# Designing a minibinder for a Streptomyces DUF2220 protein

A tryptophan, the largest of the side chains, sits on a helix at the binding site of this DUF2220 domain-containing protein from an unclassified Streptomyces. The site also takes in a short strand and several loops.

The target, possibly one domain of the protein: MAQLSCCAASVEPECVRLSNTVFVLENETTYLSLPPVRDAIAILGSGYAATLLRHLTWLNDVNLCYWGDIDTHGFAILDQVRAMFPHTTSLLMDRATLLAHESHWGEERTQARSGLTHLTPDEAQLDQDLRTGTYRRHLRLEQERISITAIRSIL

The starting 66-residue minibinder: MKKEYSENIRVQLPENGEEIPLILFGGDEPESEEEEVEFLRALYRRMFPGMTDEEIDKAIEKIFEQ

The predicted pose of the binder on its target:
């Protein structure tokens, strides 16, 4: 199975190299942990990421990957990005990643509003488990806490 | 592993003037300013197909002021 759908293509001679892979990141410094993608672009996804991103219509033509915290705010931002760009995939925001990093679990002081409608079934179930405290009350895993081993396994 | 070259730029949206930070990484360092400018022109044409060459040139000048 392909580990990363966001690989960049090589450029021909005399052509400027432009990545077909764009990462939307919740935190500015986490691009340093991304897989080695040739000529990649990362865009900082703040609380207004969905609003500003709609103006970048070229994102419809790229492999678009969102990576944020495993917490209700991270899923809320993913939901907003996917509402604008339905082909958006999530990176390392799954149950396996959460459970593999229990020693780094933290607390999301205030959870985001519910009612997200643009998550996959697996993403929605994980978001719901965070809200109901299935594993721990107000559980979060910050993307900065994810091990380099886990990041490399998706290459 | 990431490539050594990275560049942070701020891209101004033509519709409202708000800026979006972009991080370019994983590429080879450009060999000249001319090569870097040509890369940025291609990027802007992809991002904003409706921008004129004059608008793109002004946007690139602003990036070099950063």
């Amino acid at each position: 199975m392909a580990q990363l759908s966001c690989c960049a293509a090589s450029v021909e001679p005399e052509c400027v190299r432009l990545s077909n892979t764009v990462f939307v990141l919740e935190n500015e410094t986490t691009y340093l942990s991304l897989p080695p993608v040739r000529d990649a672009i990362a865009i900082l996804g703040s609380g207004y990421a969905a609003t500003l991103l709609r103006h970048l219509t070229w994102l419809n033509d790229v492999n678009l990957c969102y990576w944020g915290d495993i917490d209700t705010h991270g899923f809320a931002i993913l939901d907003q990005v996917r509402a604008m760009f339905p082909h958006t995939t999530s990176l390392l925001m799954d149950r396996a990643t959460l459970l593999a990093h229990e020693s780094h679990w933290g607390e999301e002081r205030t959870q985001a509003r519910s009612g997200l409608t643009h998550l996959t079934p697996d993403e929605a179930q994980l978001d719901q488990d965070l809200r109901t405290g299935t594993y721990r009350r107000h559980l979060r895993l910050e993307q900065e806490r994810i091990s380099i081993t886990a990041i490399r396994s998706i290459l | 592993m990431k490539k050594e070259y990275s560049e942070n730029i701020r891209v101004q949206l033509p519709e409202n003037g708000e800026e979006i930070p972009l991080i370019l990484f994983g590429g080879d360092e450009p060999e000249s300013e001319e090569e870097e400018v040509e890369f940025l022109r291609a990027l802007y044409r992809r991002m904003f197909p409706g921008m004129t060459d004059e608008e793109i040139d002004k946007a690139i000048e602003k990036i070099f002021e950063q």

All structures and binding outcomes here are computed, not measured. Each mutant is built from and compared with the best design so far, called the template, which stays in place until a mutant ranks better.

## D28G and A42L

What happens with D28G and A42L together? The mutant ranks far worse and has no reliable pose. In the template, the binder's loop residue Asp28 forms a salt bridge with target Arg17, and its helical Ala42 rests against target Val16 and Leu18. Glycine removes the charge and leucine may crowd the helix, so either could be responsible.

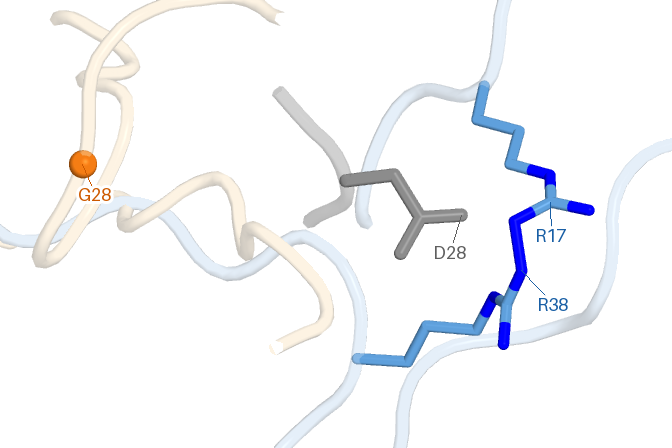
D28G laid onto the template's pose near target Arg17 and Arg38, with the old side chain gray, the new one orange and target residues blue. The close-ups each come from a single predicted structure, whose polar contacts are dashed; some don't hold up in repeat predictions, and the text doesn't count them.

## F25P and F39Y

How does the binder take F25P with F39Y? The modelled interface deteriorates sharply, leaving the pose uncertain. Binder Phe25, on the second strand, contacts target Phe23, Tyr31, Leu34 and Ala40 through Ala42, with a backbone hydrogen bond to Ala40. Proline lacks both the aromatic ring and the backbone NH. Tyrosine also adds a hydroxyl where the binder's helical Phe39 meets target Val16 and Leu18.

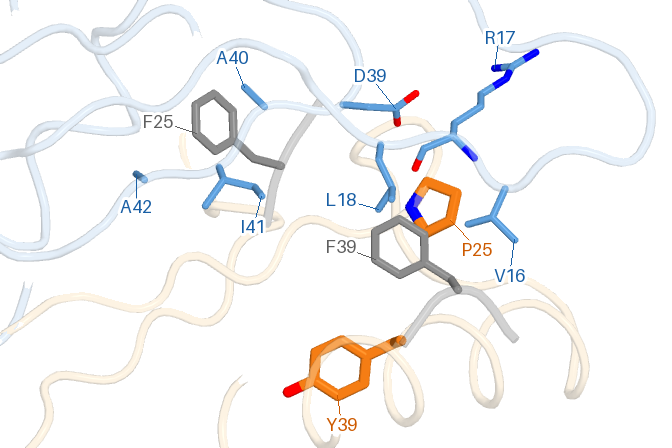
F25P and F39Y overlaid on the template's pose, with target Val16 to Leu18 and Asp39 to Ala42.

## M47D

What does M47D do alone? It ranks far worse, and no dependable pose emerges. Met47, on the binder's first helix, lies against target Trp58. A short, charged aspartate is probably a poor substitute for a flexible nonpolar chain beside that ring.

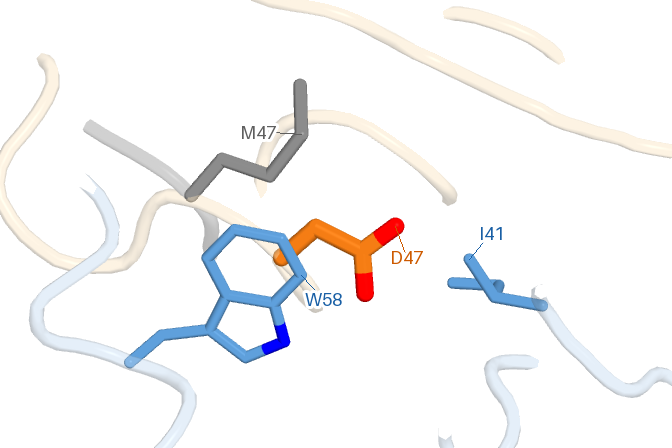
M47D placed on the template's pose near target Ile41 and Trp58.

## P21R, L22M and G27D

Where do P21R, L22M and G27D leave the design? It ranks worse, with its placement unresolved. On the binder's second strand, Leu22 packs against target Ile43 and Pro21 only grazes Ala42 to Leu44. Binder Gly27, in the following loop, brushes target Asp39. These contacts do not explain the decline.

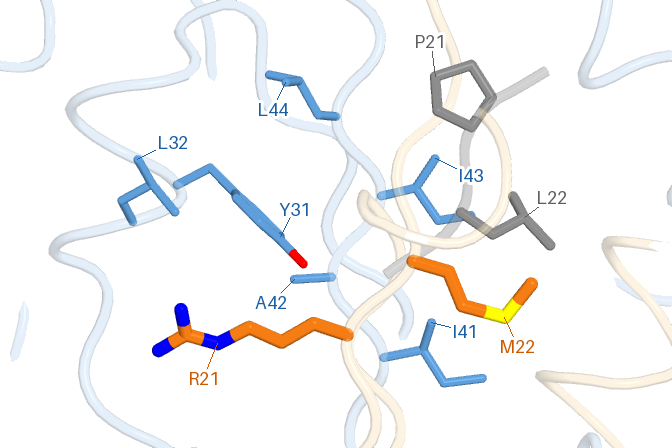
L22M and P21R with target Tyr31, Leu32 and Ile41 to Leu44.

## F48I

Can F48I stand in for the original ring? The modelled interface deteriorates greatly, and the pose becomes unreliable. Binder Phe48, in a loop after the first helix, leans on target Leu56. Isoleucine is also hydrophobic, which suggests that reach or shape matters here, whether for that contact or for the binder's own fold.

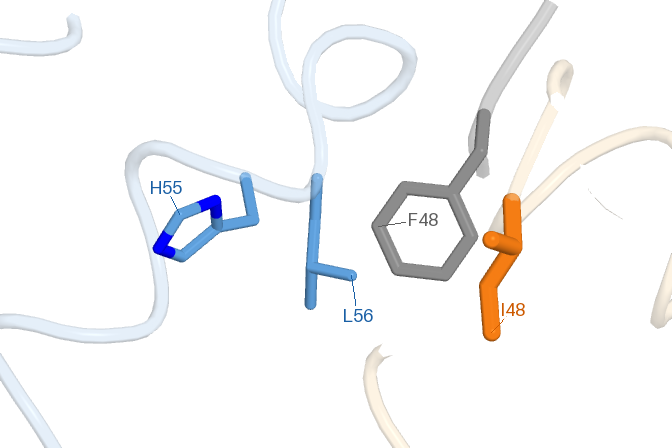
F48I beside target His55 and Leu56.

## S6F

What comes of S6F? This mutant ranks worse and cannot be placed with confidence. Ser6, on the binder's first strand, makes only glancing contact with target Tyr31. Phenylalanine could in principle stack on a tyrosine, but it may be too bulky for this spot.

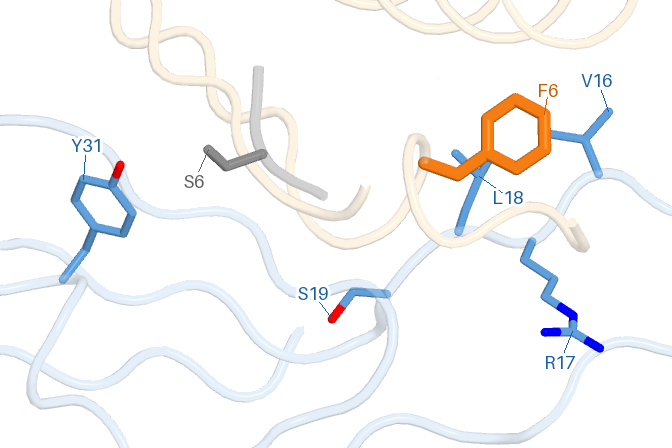
S6F superimposed on the template's pose, with target Val16 to Ser19 and Tyr31.

## F25Y, F39Y and F48N

How do F25Y, F39Y and F48N fare together? They rank far worse, without a trustworthy pose. The binder's three phenylalanines meet largely nonpolar target surfaces: Phe25 around Leu34, Phe39 at Val16 and Leu18, and Phe48 at Leu56. Each replacement adds polarity that may go unpartnered, though their effects cannot be separated.

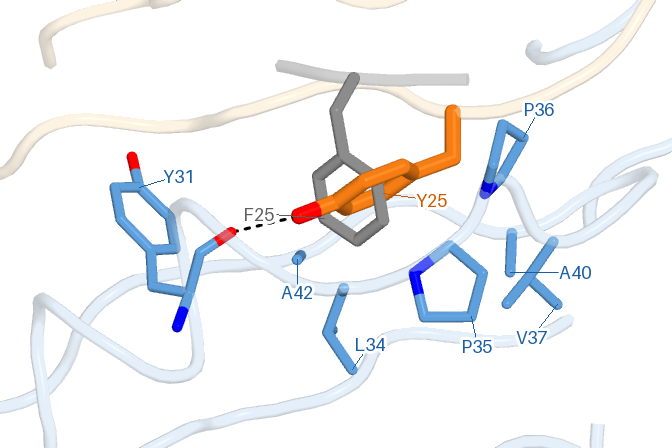
F25Y among target Tyr31, Leu34 to Val37, Ala40 and Ala42.

## K2E, E38D and M47H

What follows from K2E, E38D and M47H? The modelled interface deteriorates steeply, and no clear pose remains. Binder Lys2 and Glu38 hardly reach target Pro36 and Val16, respectively. Replacing binder Met47 with a polar ring beside target Trp58 is the likeliest cause, in keeping with M47D, but it is not isolated here.

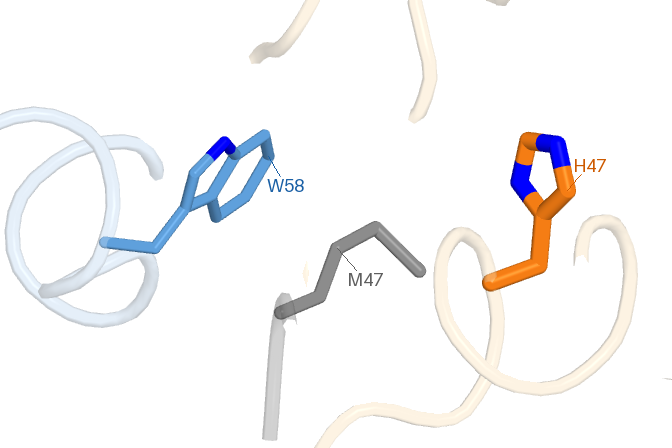
M47H laid onto the template's pose beside target Trp58.

## F25I, L43M and M47Y

What is the effect of F25I, L43M and M47Y? The combination ranks far worse and gives no firm pose. Isoleucine shrinks the binder's broad Phe25 contact, methionine reshapes its Leu43 against target Leu18, and tyrosine puts a rigid ring where its Met47 meets target Trp58. Broadly hydrophobic replacements are apparently not enough.

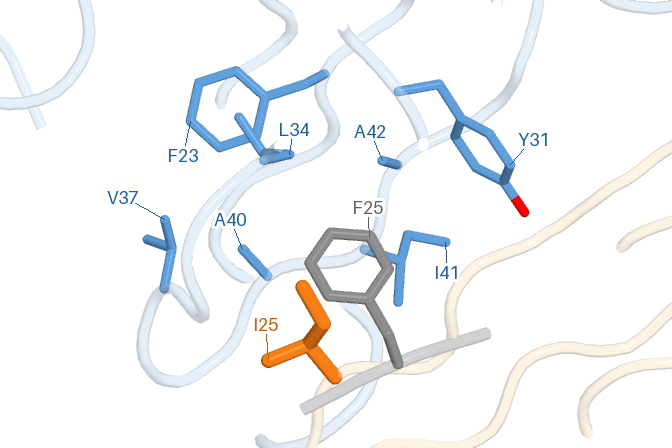
F25I with target Phe23, Tyr31, Leu34, Val37 and Ala40 to Ala42.

## I23W

Does I23W suit the binder's second strand? The mutant ranks far worse, its position in doubt. Binder Ile23 packs against target Tyr31 and shares a backbone hydrogen bond with target Ala42. Branched isoleucine favors strands, and the much larger tryptophan may prevent the two backbones from pairing.

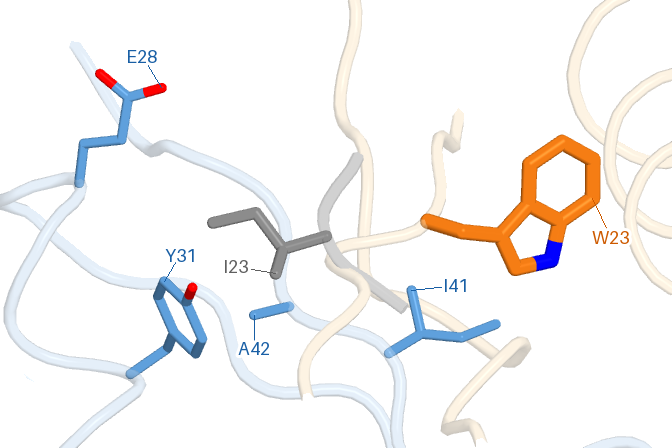
I23W set on the template's pose near target Glu28, Tyr31, Ile41 and Ala42.

## K2V and I20M

How does the design respond to K2V and I20M? The modelled interface deteriorates severely, with no convincing pose. Binder Lys2 is peripheral, whereas its strand residue Ile20 sits against target Leu52 and Leu56. Losing isoleucine's compact branching there may be the greater cost, although neither mutation is tested alone.

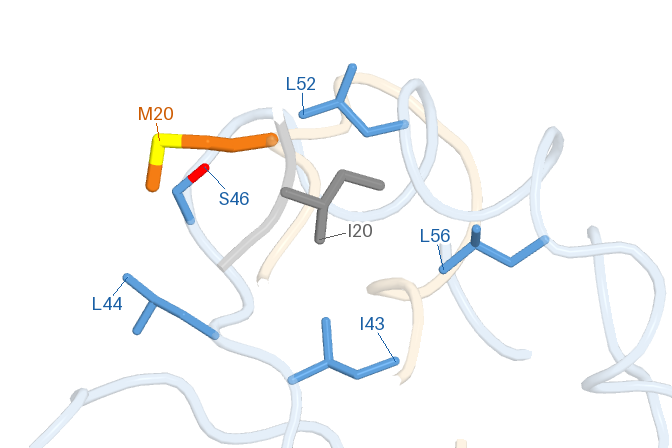
I20M overlaid on the template's pose, with target Ile43, Leu44, Ser46, Leu52 and Leu56.

## M1L, F25W and G27N

What do M1L, F25W and G27N bring? The mutant ranks worse and lacks a settled pose. Binder Met1 only skims target Pro36 and Arg152, and binder Gly27 skims target Asp39. Tryptophan may fit poorly in the space that binder Phe25 fills, but its share of the decline is unknown.

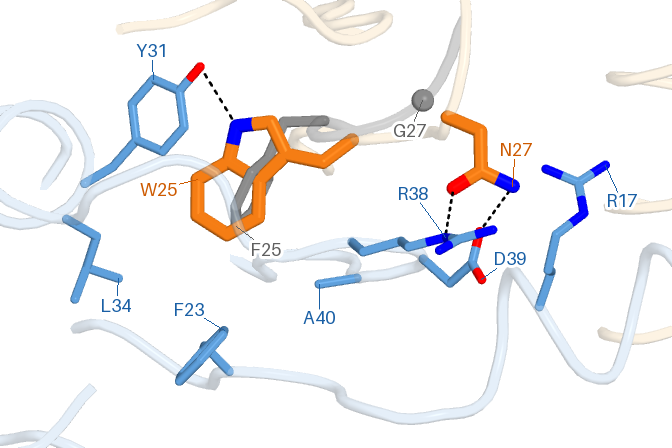
F25W and G27N with target Arg17, Phe23, Tyr31, Leu34 and Arg38 to Ala40.

## P21R, G27D and F39R

What about P21R and G27D with F39R? The modelled interface improves, and this mutant becomes the template.

Where proline scarcely touched, binder Arg21 forms a salt bridge with target Glu28, packs against Tyr31 and Leu44, and makes a backbone hydrogen bond with Leu44. Arginine supplies both a positive charge and the NH that proline lacks. Binder Asp27 forms salt bridges with target Arg17 and Arg38, despite lying near the like-charged Asp39. Binder Arg39 keeps the contact with target Val16 but gives up Leu18.

The rest of the strand adjusts. Binder Leu22 and Ile23 gain backbone hydrogen bonds to target Tyr31, binder Phe25 trades target Phe23 and Ile41 for Val37, and binder Ile20 loses target Leu56. The new charge pairs plausibly help, but the gain belongs to the set.

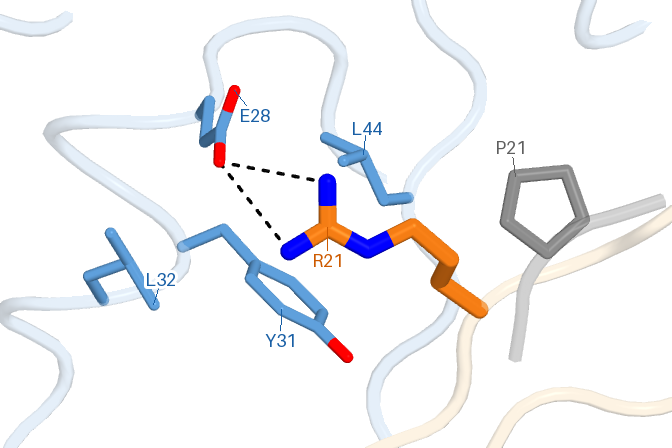
P21R with target Glu28, Tyr31, Leu32 and Leu44.

## S32L

What does S32L do to the new template? It ranks far worse, and the pose is no longer dependable. The binder's loop residue Ser32 has no steady contact with the target, so contacts offer no explanation. Serines just before a helix often cap it, a role leucine cannot fill.

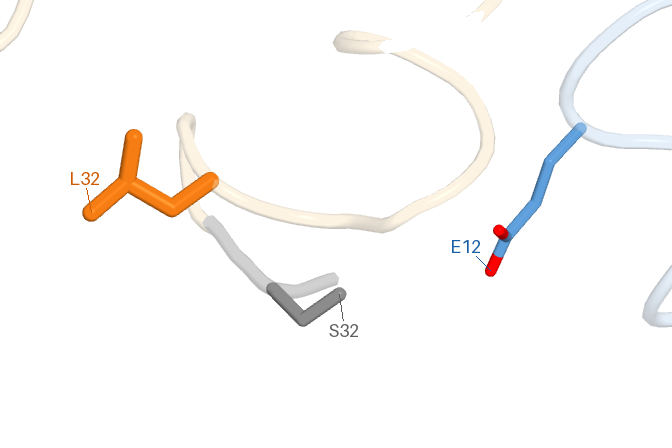
S32L placed on the template's pose near target Glu12.

## L13F, E19Q and L43K

How do L13F, E19Q and L43K turn out? The modelled interface deteriorates heavily, with no reliable placement. Leu13, on the binder's first strand, packs against target His55, while binder Glu19 has no lasting contact. Binder Leu43 now just brushes target Leu18 and Ile41. Extra bulk at position 13 or a charge in nonpolar surroundings at 43 could each be costly.

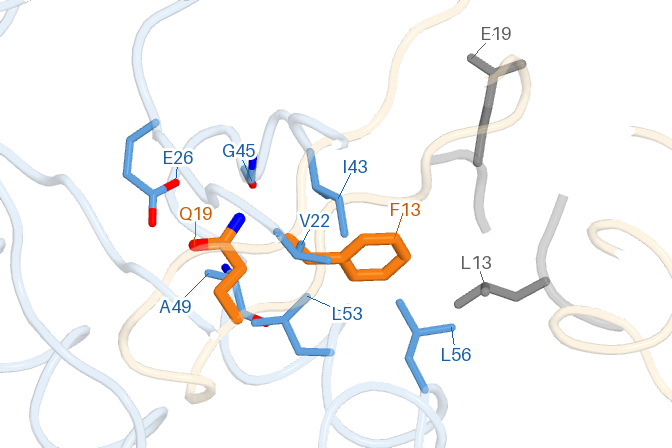
L13F and E19Q laid onto the template's pose, with target Val22, Glu26, Ile43, Gly45, Ala49, Leu53 and Leu56.

## E4R and I20T

Where does E4R with I20T rank? Far worse than the template, and its pose is uncertain. Arginine reverses the charge of the binder's loop residue Glu4, which lies on target Pro36. Threonine keeps the branching of binder Ile20 but offers target Leu52 a smaller, more polar partner. Either may contribute.

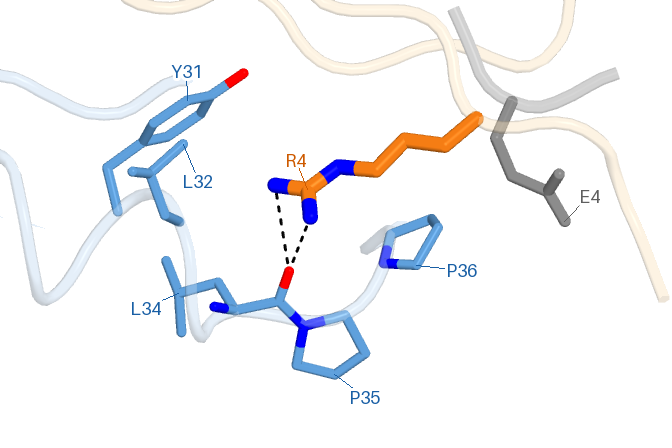
E4R with target Tyr31, Leu32 and Leu34 to Pro36.

## L22M

What does L22M do by itself? The mutant ranks better and takes over as the template. Like leucine, binder Met22 packs against target Ile41 and Ile43 and keeps a backbone hydrogen bond to Tyr31. Binder Ile20 regains target Leu56, while binder Ile23 loses its hydrogen bond to target Tyr31 and its packing on Ala42. Methionine's flexibility may let the strand settle more comfortably.

This design differs from the lower-ranking P21R, L22M, G27D mutant only by F39R. Arginine at binder position 39 therefore matters in this background, although its contacts do not show why.

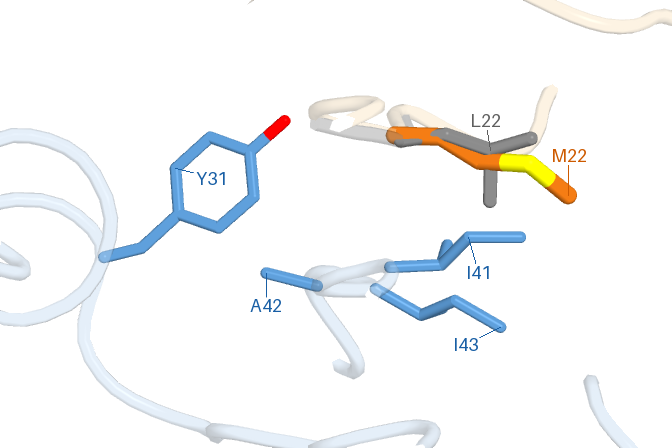
L22M with target Tyr31 and Ile41 to Ile43.

## G26S and E38A

What changes with G26S and E38A? The modelled interface improves, and both mutations are kept. Binder Gly26 has no steady contact in the template, and serine only grazes target Asp39. On the binder's helix, alanine gives up Glu38's faint contact with target Val16. Such small shifts do not account for the gain, though both replacements could steady the binder's own structure.

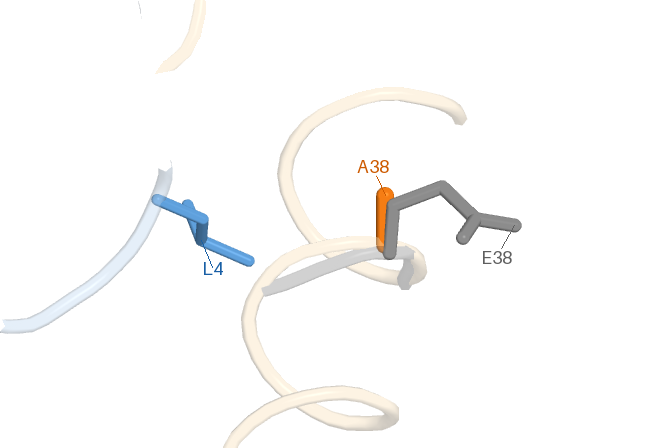
E38A near target Leu4, with the old binder laid onto the new pose.

## What the target wants

The best design carries P21R, L22M, G26S, G27D, E38A and F39R. It ranks far better than the start, and its predicted interface is confident.

Its sequence: MKKEYSENIRVQLPENGEEIRMILFSDDEPESEEEEVARLRALYRRMFPGMTDEEIDKAIEKIFEQ

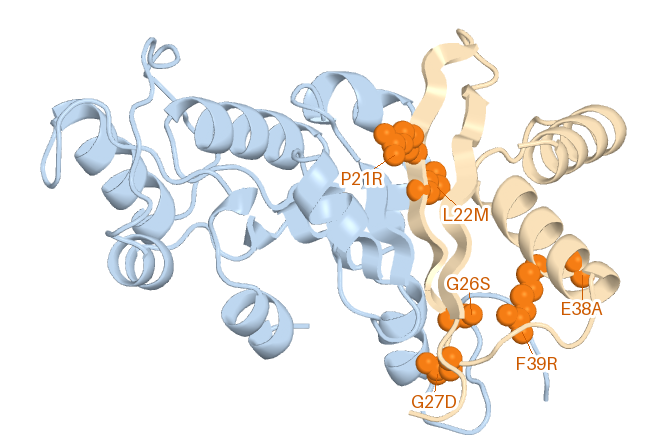
The final complex, with the target pale blue, the binder pale orange and side chains that differ from the start as orange spheres.

The predictions favor a binder strand that pairs with the target's backbone, joining binder Arg21, Ile23 and Phe25 to target Leu44, Ala42 and Ala40. Its nonpolar side chains carry much of the interface: Ile20 against target Leu52 and Leu56, Met22 and Leu24 against target Ile41, Ile23 against target Tyr31, and Phe25 against target Leu34, Pro36 and Val37.

Complementary charges flank this strand, with binder Arg21 facing target Glu28 and binder Asp27 facing target Arg38. From the helix, binder Arg46 hydrogen-bonds to target Asn20 and binder Met47 covers target Trp58. With these strand residues, arginine is also favored over phenylalanine at binder position 39.

The single mutations argue against aspartate at binder position 47, large rings at 6 and 23, isoleucine at 48 and leucine at 32. Every mutant that replaces binder Ile20 or Phe25 also ranks worse, always alongside other mutations, so keeping both is the cautious reading of the predictions.